# Nanobody mutations against a bacterial YdhG-like domain-containing protein

Target, the YdhG-like domain-containing protein: MMNPKPTSVEEYFSWFPPEIQAKLQQMRETLREALPHAKEVISYSMPAFKTTEVLVYYAAAKKHMGYYPTGSGVSEFKNELSGYVTSKGAIQFPFDQDLPLELISQIAQFRDEEAKLRAELKKKR

Starting nanobody, numbered sequentially along the chain: QVQLQESGGGLVQAGGSLRLSCATSTHLSNFYYLAWFRQAPGKEREFVAVLKYHSGDTDYANSVKNRFTISRDNAKNTVYLQMNSLKPEDTAVYYCAASSRVIEYGLAELYANWGQGTQVTVSS

In silico complex, binder last:
């Protein structure tokens, strides 16, 4: 990464070669469709989608797309994620494979539902 | 409309076993939670067990822990409740429930999809 924080999603994408930009655009389009009411923001120097909280982040590494749906987004999908490298809040999708766009969408939609529940519980307080 | 149908209930002696089945009209992957509840006469419907589809994780009411096991067969779109070491206080109508939303899974009122129930009677 050449800069610590991009000013926009478009600037972030511009930092990468065309083949990586195409993968980033697939992520962006898939997440826009999955999260029609979320705002696109830059958070932790990465593209992210936000409602009442940040739902997911994504970023290009050297050889993989990093997807960051938080700890619950990883743990709740551990069966579908068994073929990927994961850590507490992170998933690696290798660039030498097609991105699993349906799974990416499902995890994002789960995070959206979880955030709605959390927001509803805060109102009850 | 998603349909849930329980089977396998009946009369059993204390200490015995039963296996309940819940067939769904759709793929189990459409649900975040697959759960069993039960209702004894004059009581509220109470949580028994849940299976979280995408993680495979399970949770149980304390009263049934280590005696009951929730499981599934994805090819048959069926959820099971294996009930071992049955006690008279397990006597109830058992209901299968499923949620395609992220909810508090122990709260019956939040589930949108229910079976009609199957009676389990445990005699002493």
């Amino acid at each position: 990464m050449m800069n610590p924080k991009p000013t926009s999603v478009e600037e972030y994408f511009s930092w990468f070669p065309p083949e990586i930009q195409a993968k980033l655009q697939q992520m962006r389009e898939t997440l826009r469709e999955a999260l029609p009411h979320a705002k696109e923001v830059i958070s932790y120097s990465m593209p992210a989608f936000k409602t009442t909280e940040v739902l997911v982040y994504y970023a290009a590494a050297k050889k993989h797309m990093g997807y960051y749906p938080t700890g619950s987004g990883v743990s709740e999908f551990k069966n579908e994620l068994s073929g990927y490298v994961t850590s507490k809040g992170a998933i690696q999708f290798p660039f030498d494979q097609d991105l699993p766009l349906e799974l990416i969408s499902q995890i994002a939609q789960f995070r959206d539902e979880e955030a709605k529940l959390r927001a509803e519980l805060k109102k009850k307080r | 409309q998603v349909q849930l149908q329980e089977s396998g209930g009946g009369l059993v002696q204390a200490g015995g076993s039963l296996r309940l089945s819940c067939a769904t009209s759709t793929h189990l992957s459409n649900f975040y939670y697959l759960a069993w509840f039960r209702q004894a006469p004059g009581k509220e419907r109470e949580f028994v067990a849940v299976l979280k589809y995408h993680s495979g994780d399970t949770d149980y009411a304390n009263s049934v822990k280590n005696r009951f096991t929730i499981s599934r067969d994805n090819a048959k779109n069926t959820v099971y409740l294996q009930m071992n070491s049955l006690k008279p206080e397990d006597t109830a109508v058992y209901y299968c429930a499923a949620s395609s939303r992220v909810i508090e899974y122990g709260l019956a009122e939040l589930y949108a999809n229910w079976g009609q129930g199957t009676q389990v009677t445990v005699s002493s």

All structures and changes in binding described here came from calculation, not from experiment.

## The three CDR loops

Step 1 put glutamine in place of the nanobody's Tyr32, glycine in place of Ser55, aspartate in place of Gly56 and serine in place of Val102. Predicted binding was weaker, and the variant could not be placed reliably. In the parent sequence, Tyr32 (CDR1) and Val102 (CDR3) both lay against the target's Phe110, so polar replacements may have covered that ring poorly, though no single mutation could be blamed.

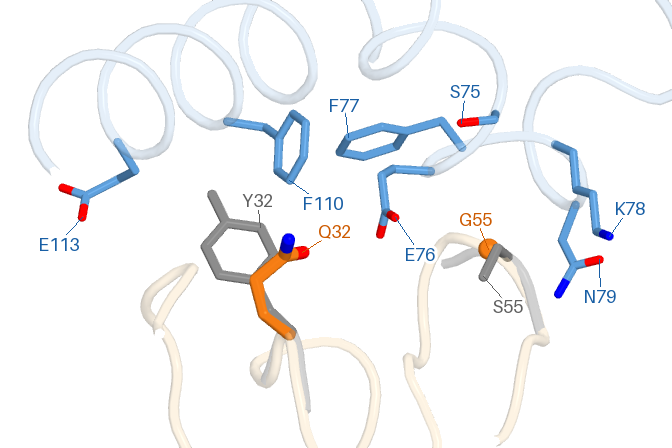
Glycine at 55 and glutamine at 32, overlaid on the parent's pose, with old side chains gray, new ones orange and target residues, including Glu76 and Phe110, blue. Throughout, dashed lines are the polar contacts of just the one model drawn; the discussion ignores those that don't recur across predictions.

Step 2, leucine in place of Arg101 in CDR3, was disfavored by the calculation and gave no dependable pose. The arginine had only grazed the target's Glu113, but its positive charge plausibly suited that acidic neighbor better than a hydrocarbon did.

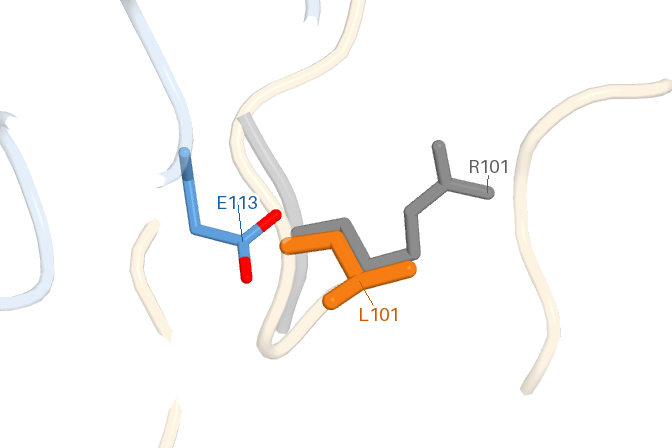
Leucine in place of Arg101, with the target's Glu113.

With arginine in place of Tyr32, step 3 was less likely to bind, by the model. It gave up an aromatic ring that had rested on the target's Phe110, and the pose was too uncertain to show what the arginine did instead.

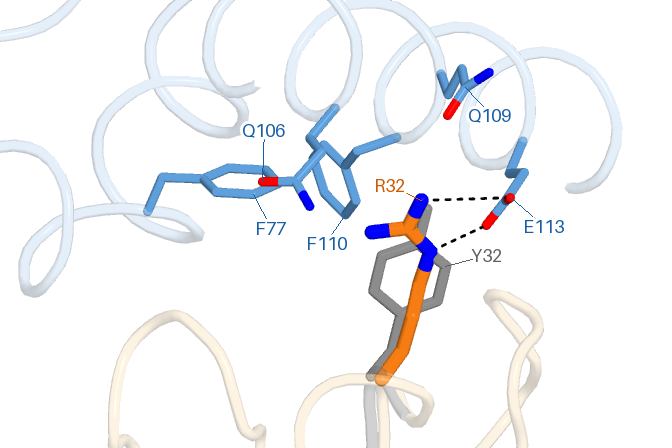
Arginine in place of Tyr32, near the target's Phe110 and Glu113.

Step 4 put glycine in place of the nanobody's Leu110, in CDR3. Predicted binding was much stronger, and this became the parent sequence. Neither residue made steady contact with the target, but the nanobody's Val102 gained packing against the target's Glu114. Glycine permits backbone angles that leucine does not, so the loop may have settled differently.

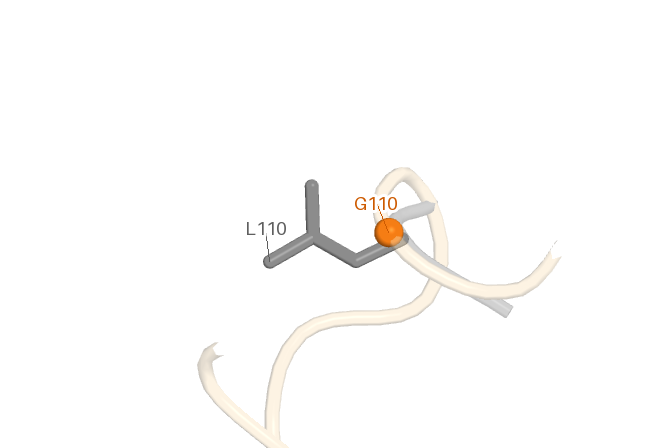
Glycine in place of the nanobody's Leu110, with no target residue close enough to draw.

Step 5 tried arginine in place of Tyr32 on this new parent, and the calculation strongly disfavored it. The arginine kept the packing on the target's Phe110 and added a salt bridge to its Glu113, which also gained a backbone hydrogen bond from Val102. Meanwhile, Lys52 in CDR2 lost its salt bridge to the target's Glu76. That trade did not obviously account for so large a drop.

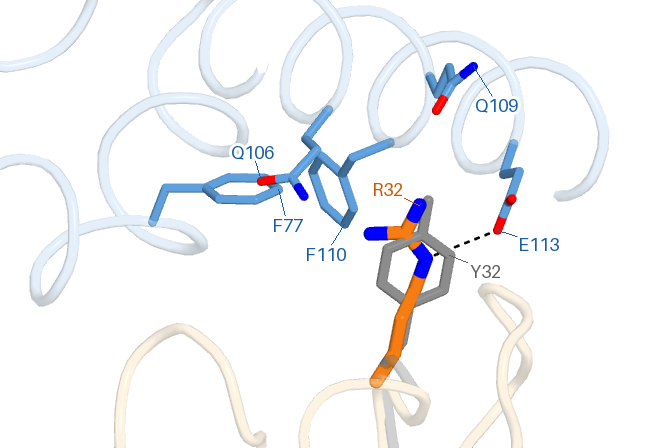
Arginine in place of Tyr32 on the Gly110 parent, with the target's Phe110 and Glu113.

## CDR2 and the target's Glu76 to Glu80

Step 6 combined methionine in place of Tyr53, tyrosine in place of Asp57, valine in place of Ile103 and serine in place of Glu104. It was far less likely to bind, by the model, and had no trustworthy pose. Asp57 had formed a salt bridge with the target's Lys78, which neutral tyrosine cannot do, and Glu104 had leaned on the target's Leu121. The other two original residues made only glancing contacts.

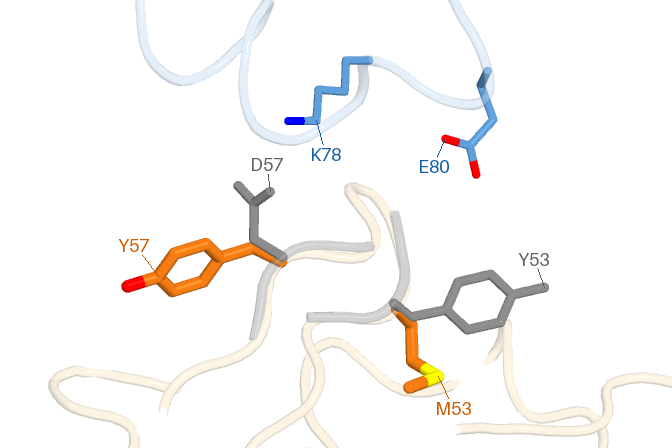
Tyrosine at 57 and methionine at 53, overlaid on the parent's pose, with the target's Lys78 and Glu80.

In step 7, tyrosine in place of Ser55 made predicted binding much weaker. The serine had nestled against the target's Glu76 and Lys78, sharing a backbone-to-backbone hydrogen bond with Glu76. No reliable pose emerged, but a bulky ring may not fit where two backbones come so close.

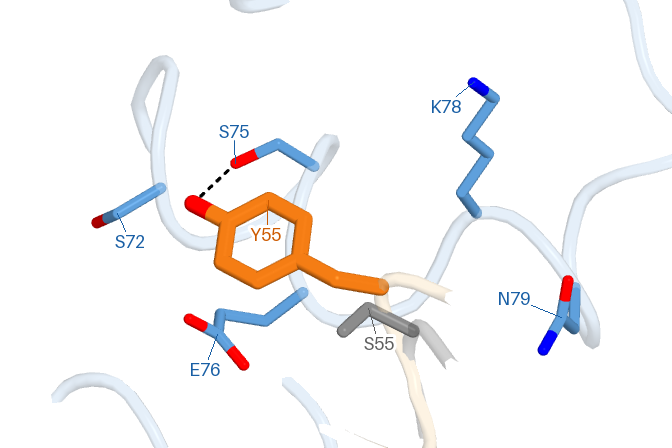
Tyrosine in place of Ser55, with the target's Glu76, Lys78 and Asn79.

Step 8 put tyrosine in place of Lys52, His54 and Arg101, and arginine in place of Ser55. The calculation strongly disfavored the set and left its placement unresolved. In the parent, Lys52 and Arg101 formed salt bridges with the target's Glu76 and Glu113, while His54 touched its Phe77 and hydrogen-bonded to its Asn79 and Glu80. Removing those charges and crowding CDR2 could both have contributed.

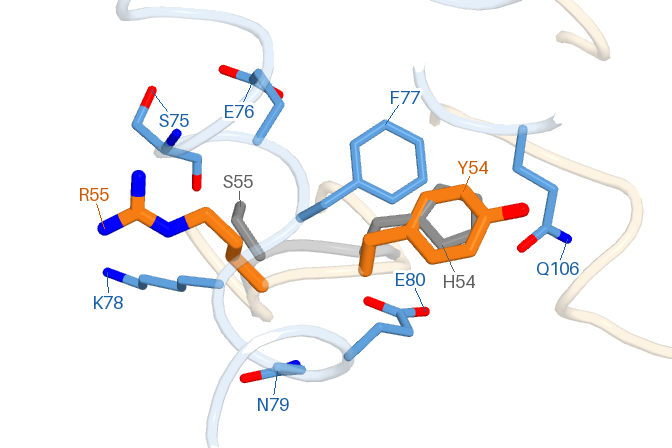
Tyrosine at 54 and arginine at 55, overlaid on the parent's pose, with target residues Glu76 to Glu80.

## The target's Phe110 helix and the neighboring CDR2 site

Step 9 brought arginine in place of Tyr32, alanine in place of Ser99, valine in place of Ile103 and aspartate in place of Ala112. Predicted binding was stronger, and all four mutations entered the parent sequence. Arg32 again lay on the target's Phe110 and paired with its Glu113. Val103 only brushed the target's Leu117, as isoleucine had, and nanobody positions 99 and 112 made no steady contact before or after.

CDR2 rearranged its contacts too. His54 gained packing on the target's Glu76, and both His54 and Ser55 made backbone hydrogen bonds to its Asn79, replacing His54's earlier backbone-to-backbone bond. Ser55 stopped packing on the target's Lys78, and the Lys52 salt bridge disappeared, as in step 5. Since Arg32 alone had been disfavored on the same parent, the gain evidently needed at least one of its three companions.

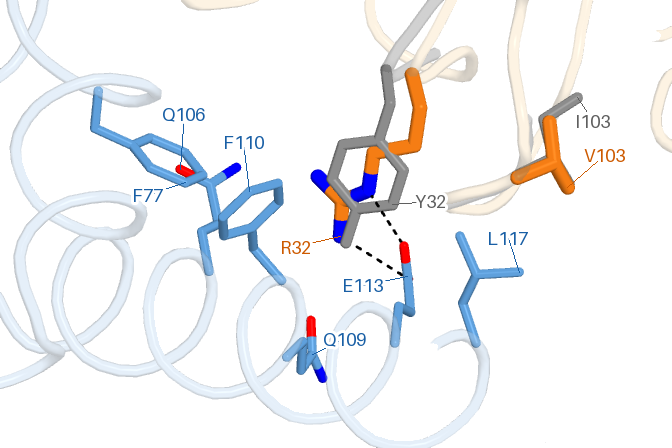
Arginine at 32 and valine at 103, with the target's Phe110, Glu113 and Leu117.

Step 10 used asparagine in place of Arg32, glycine in place of Ser55, proline in place of Gly56 and valine in place of Ser100. The result was much less likely to bind, by the model, with no settled pose. Asparagine lacks the charge Arg32 offered the target's Glu113, and proline may have distorted the CDR2 backbone beside the target's Asn79.

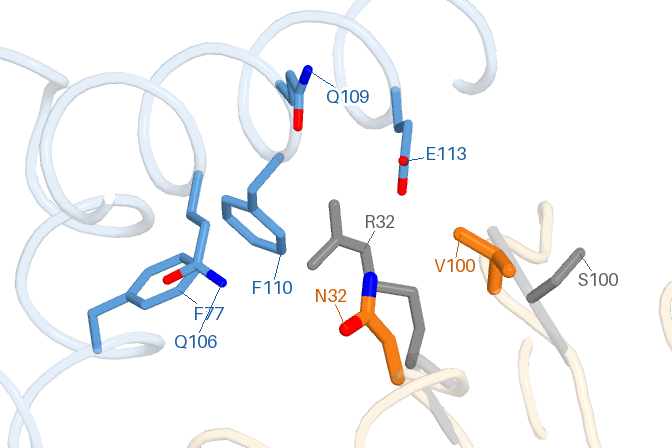
Asparagine at 32 and valine at 100, overlaid on the parent's pose, with the target's Phe110 and Glu113.

Arginine in place of His54, step 11, was disfavored by the calculation. It still touched the target's Phe77, kept the backbone hydrogen bond to Asn79 and turned the hydrogen bond with Glu80 into a salt bridge. However, it no longer packed on Glu76 or Glu80, suggesting that the compact ring's fit mattered more than an added charge pair.

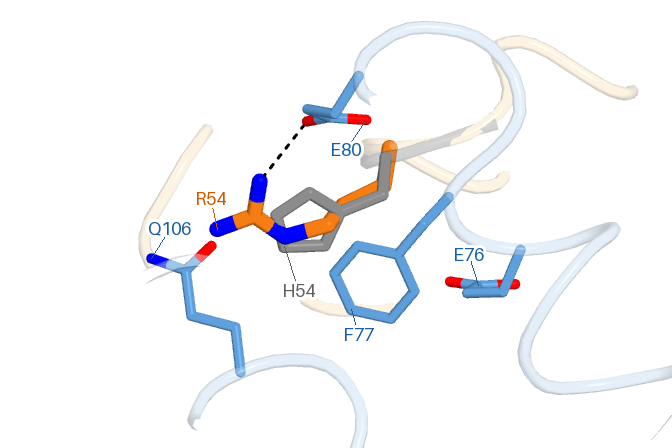
Arginine in place of His54, with the target's Glu76, Phe77 and Glu80.

Step 12 placed glycine, valine, lysine and aspartate in place of Ser55, Asp57, Arg101 and Glu104, respectively. Predicted binding was far weaker, and the pose was uncertain. Valine could not reproduce Asp57's salt bridge to the target's Lys78. The two CDR3 mutations conserved charge but shortened side chains that had lain against the target, Arg101 on Glu113 and Glu104 on Leu117 and Leu121.

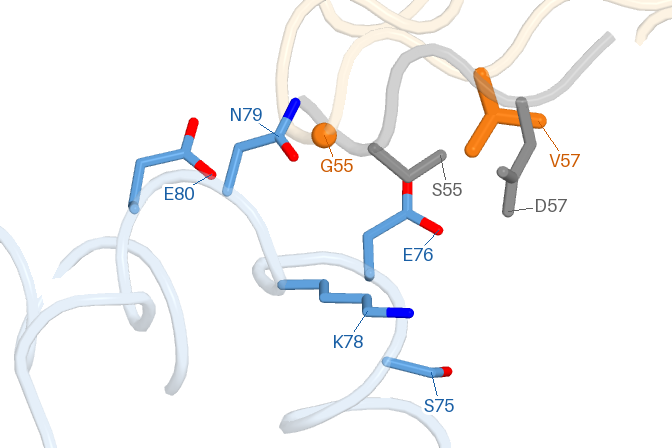
Glycine at 55 and valine at 57, with the target's Glu76, Lys78 and Asn79.

Step 13 had leucine in place of Gly56, threonine in place of Asp57, glycine in place of Ser100 and lysine in place of Arg101. It was heavily disfavored by the calculation and could not be positioned with confidence. Gly56 and Ser100 had hardly reached the target but may have shaped their loops, and the target's Lys78 was again left without its acidic partner.

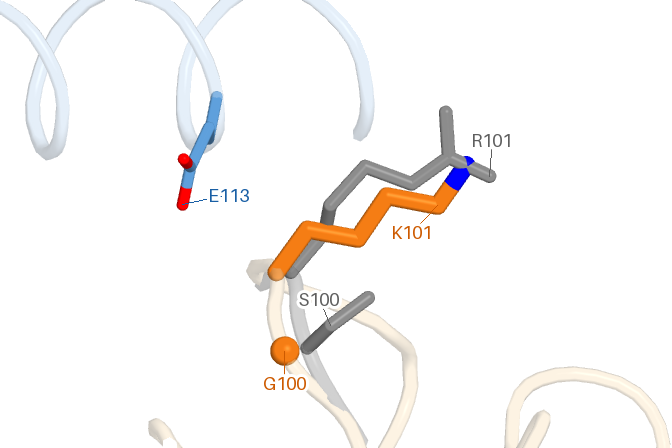
Lysine at 101 and glycine at 100, with the target's Glu113.

Step 14 put tyrosine in place of Arg32, threonine in place of Arg101, isoleucine in place of Val102 and glycine in place of Glu104. Predicted binding was much weaker, with no dependable pose. Both arginines had contacted the target's Glu113, and Val102 had fitted among its Phe110, Glu113 and Glu114. With so much altered along one helix, the effect of restoring tyrosine could not be separated.

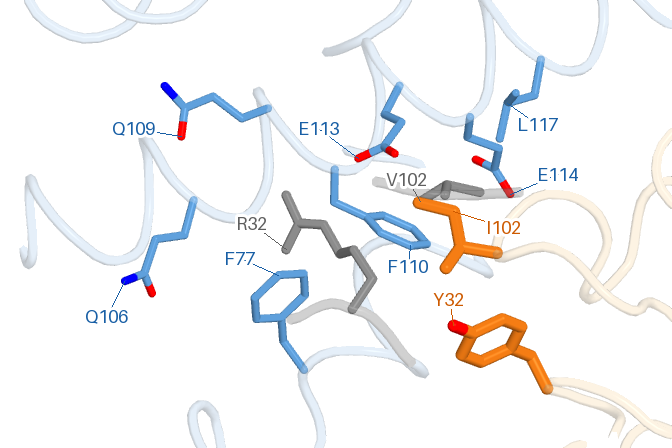
Isoleucine at 102 and tyrosine at 32, with the target's Phe110, Glu113 and Glu114.

Step 15 introduced leucine in place of Arg32, glycine in place of His54, arginine in place of Ser55 and asparagine in place of Arg101. By the model, it was far less likely to bind, and its placement was unreliable. It removed both positive charges beside the target's Glu113 and the ring that had touched its Phe77, probably disturbing both patches.

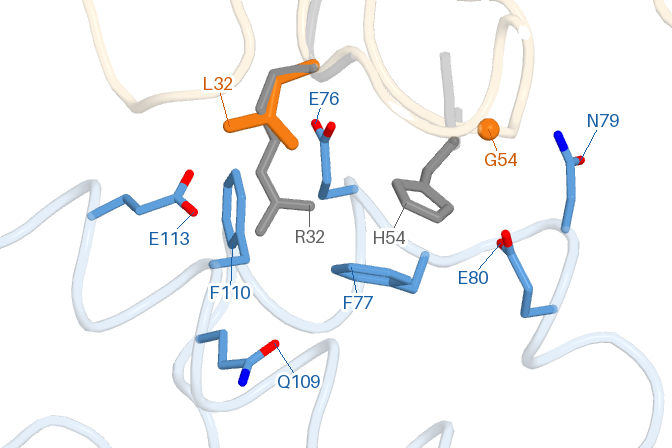
Glycine at 54 and leucine at 32, overlaid on the parent's pose, with the target's Phe77, Glu80, Phe110 and Glu113.

## The whole interface

The best design came from step 9 and carried Arg32, Ala99, Val103, Gly110 and Asp112. Its predicted binding was much stronger than the starting nanobody's, although the modelled interface was only moderately confident.

Final sequence: QVQLQESGGGLVQAGGSLRLSCATSTHLSNFRYLAWFRQAPGKEREFVAVLKYHSGDTDYANSVKNRFTISRDNAKNTVYLQMNSLKPEDTAVYYCAAASRVVEYGLAEGYDNWGQGTQVTVSS

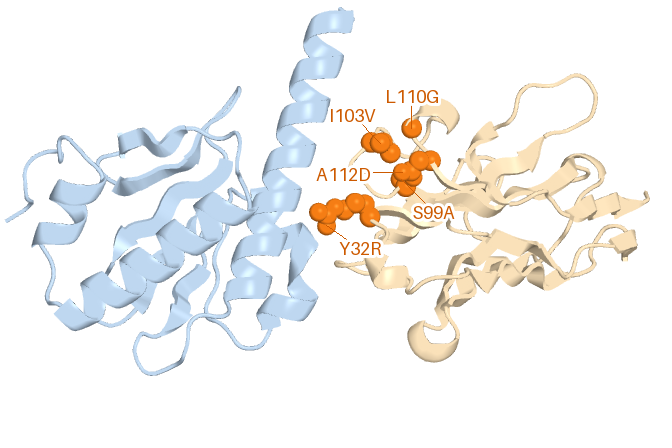
The final complex, with the target pale blue, the nanobody pale orange and side chains that differ from the start as orange spheres.

Against the target's Glu76 to Glu80, the predictions favored a compact CDR2: a histidine ring at 54, a small serine at 55 and an aspartate at 57 facing Lys78, though the aspartate was never changed alone.

Along the target's Phe110 helix, they favored valine at 102 for packing and arginine at 101 beside Glu113. Arginine at 32 covered Phe110 and paired with Glu113, but was favored only alongside other CDR3 mutations. The nanobody's Glu104 lay on the target's Leu117 and Leu121, and its Glu109 paired with the target's Lys124. Glycine at nanobody position 110, out of contact, gave the largest predicted gain.

The predictions argued against bulk at 55, leucine at 101, changing several contact residues at once, and assuming that a new salt bridge alone would improve a design.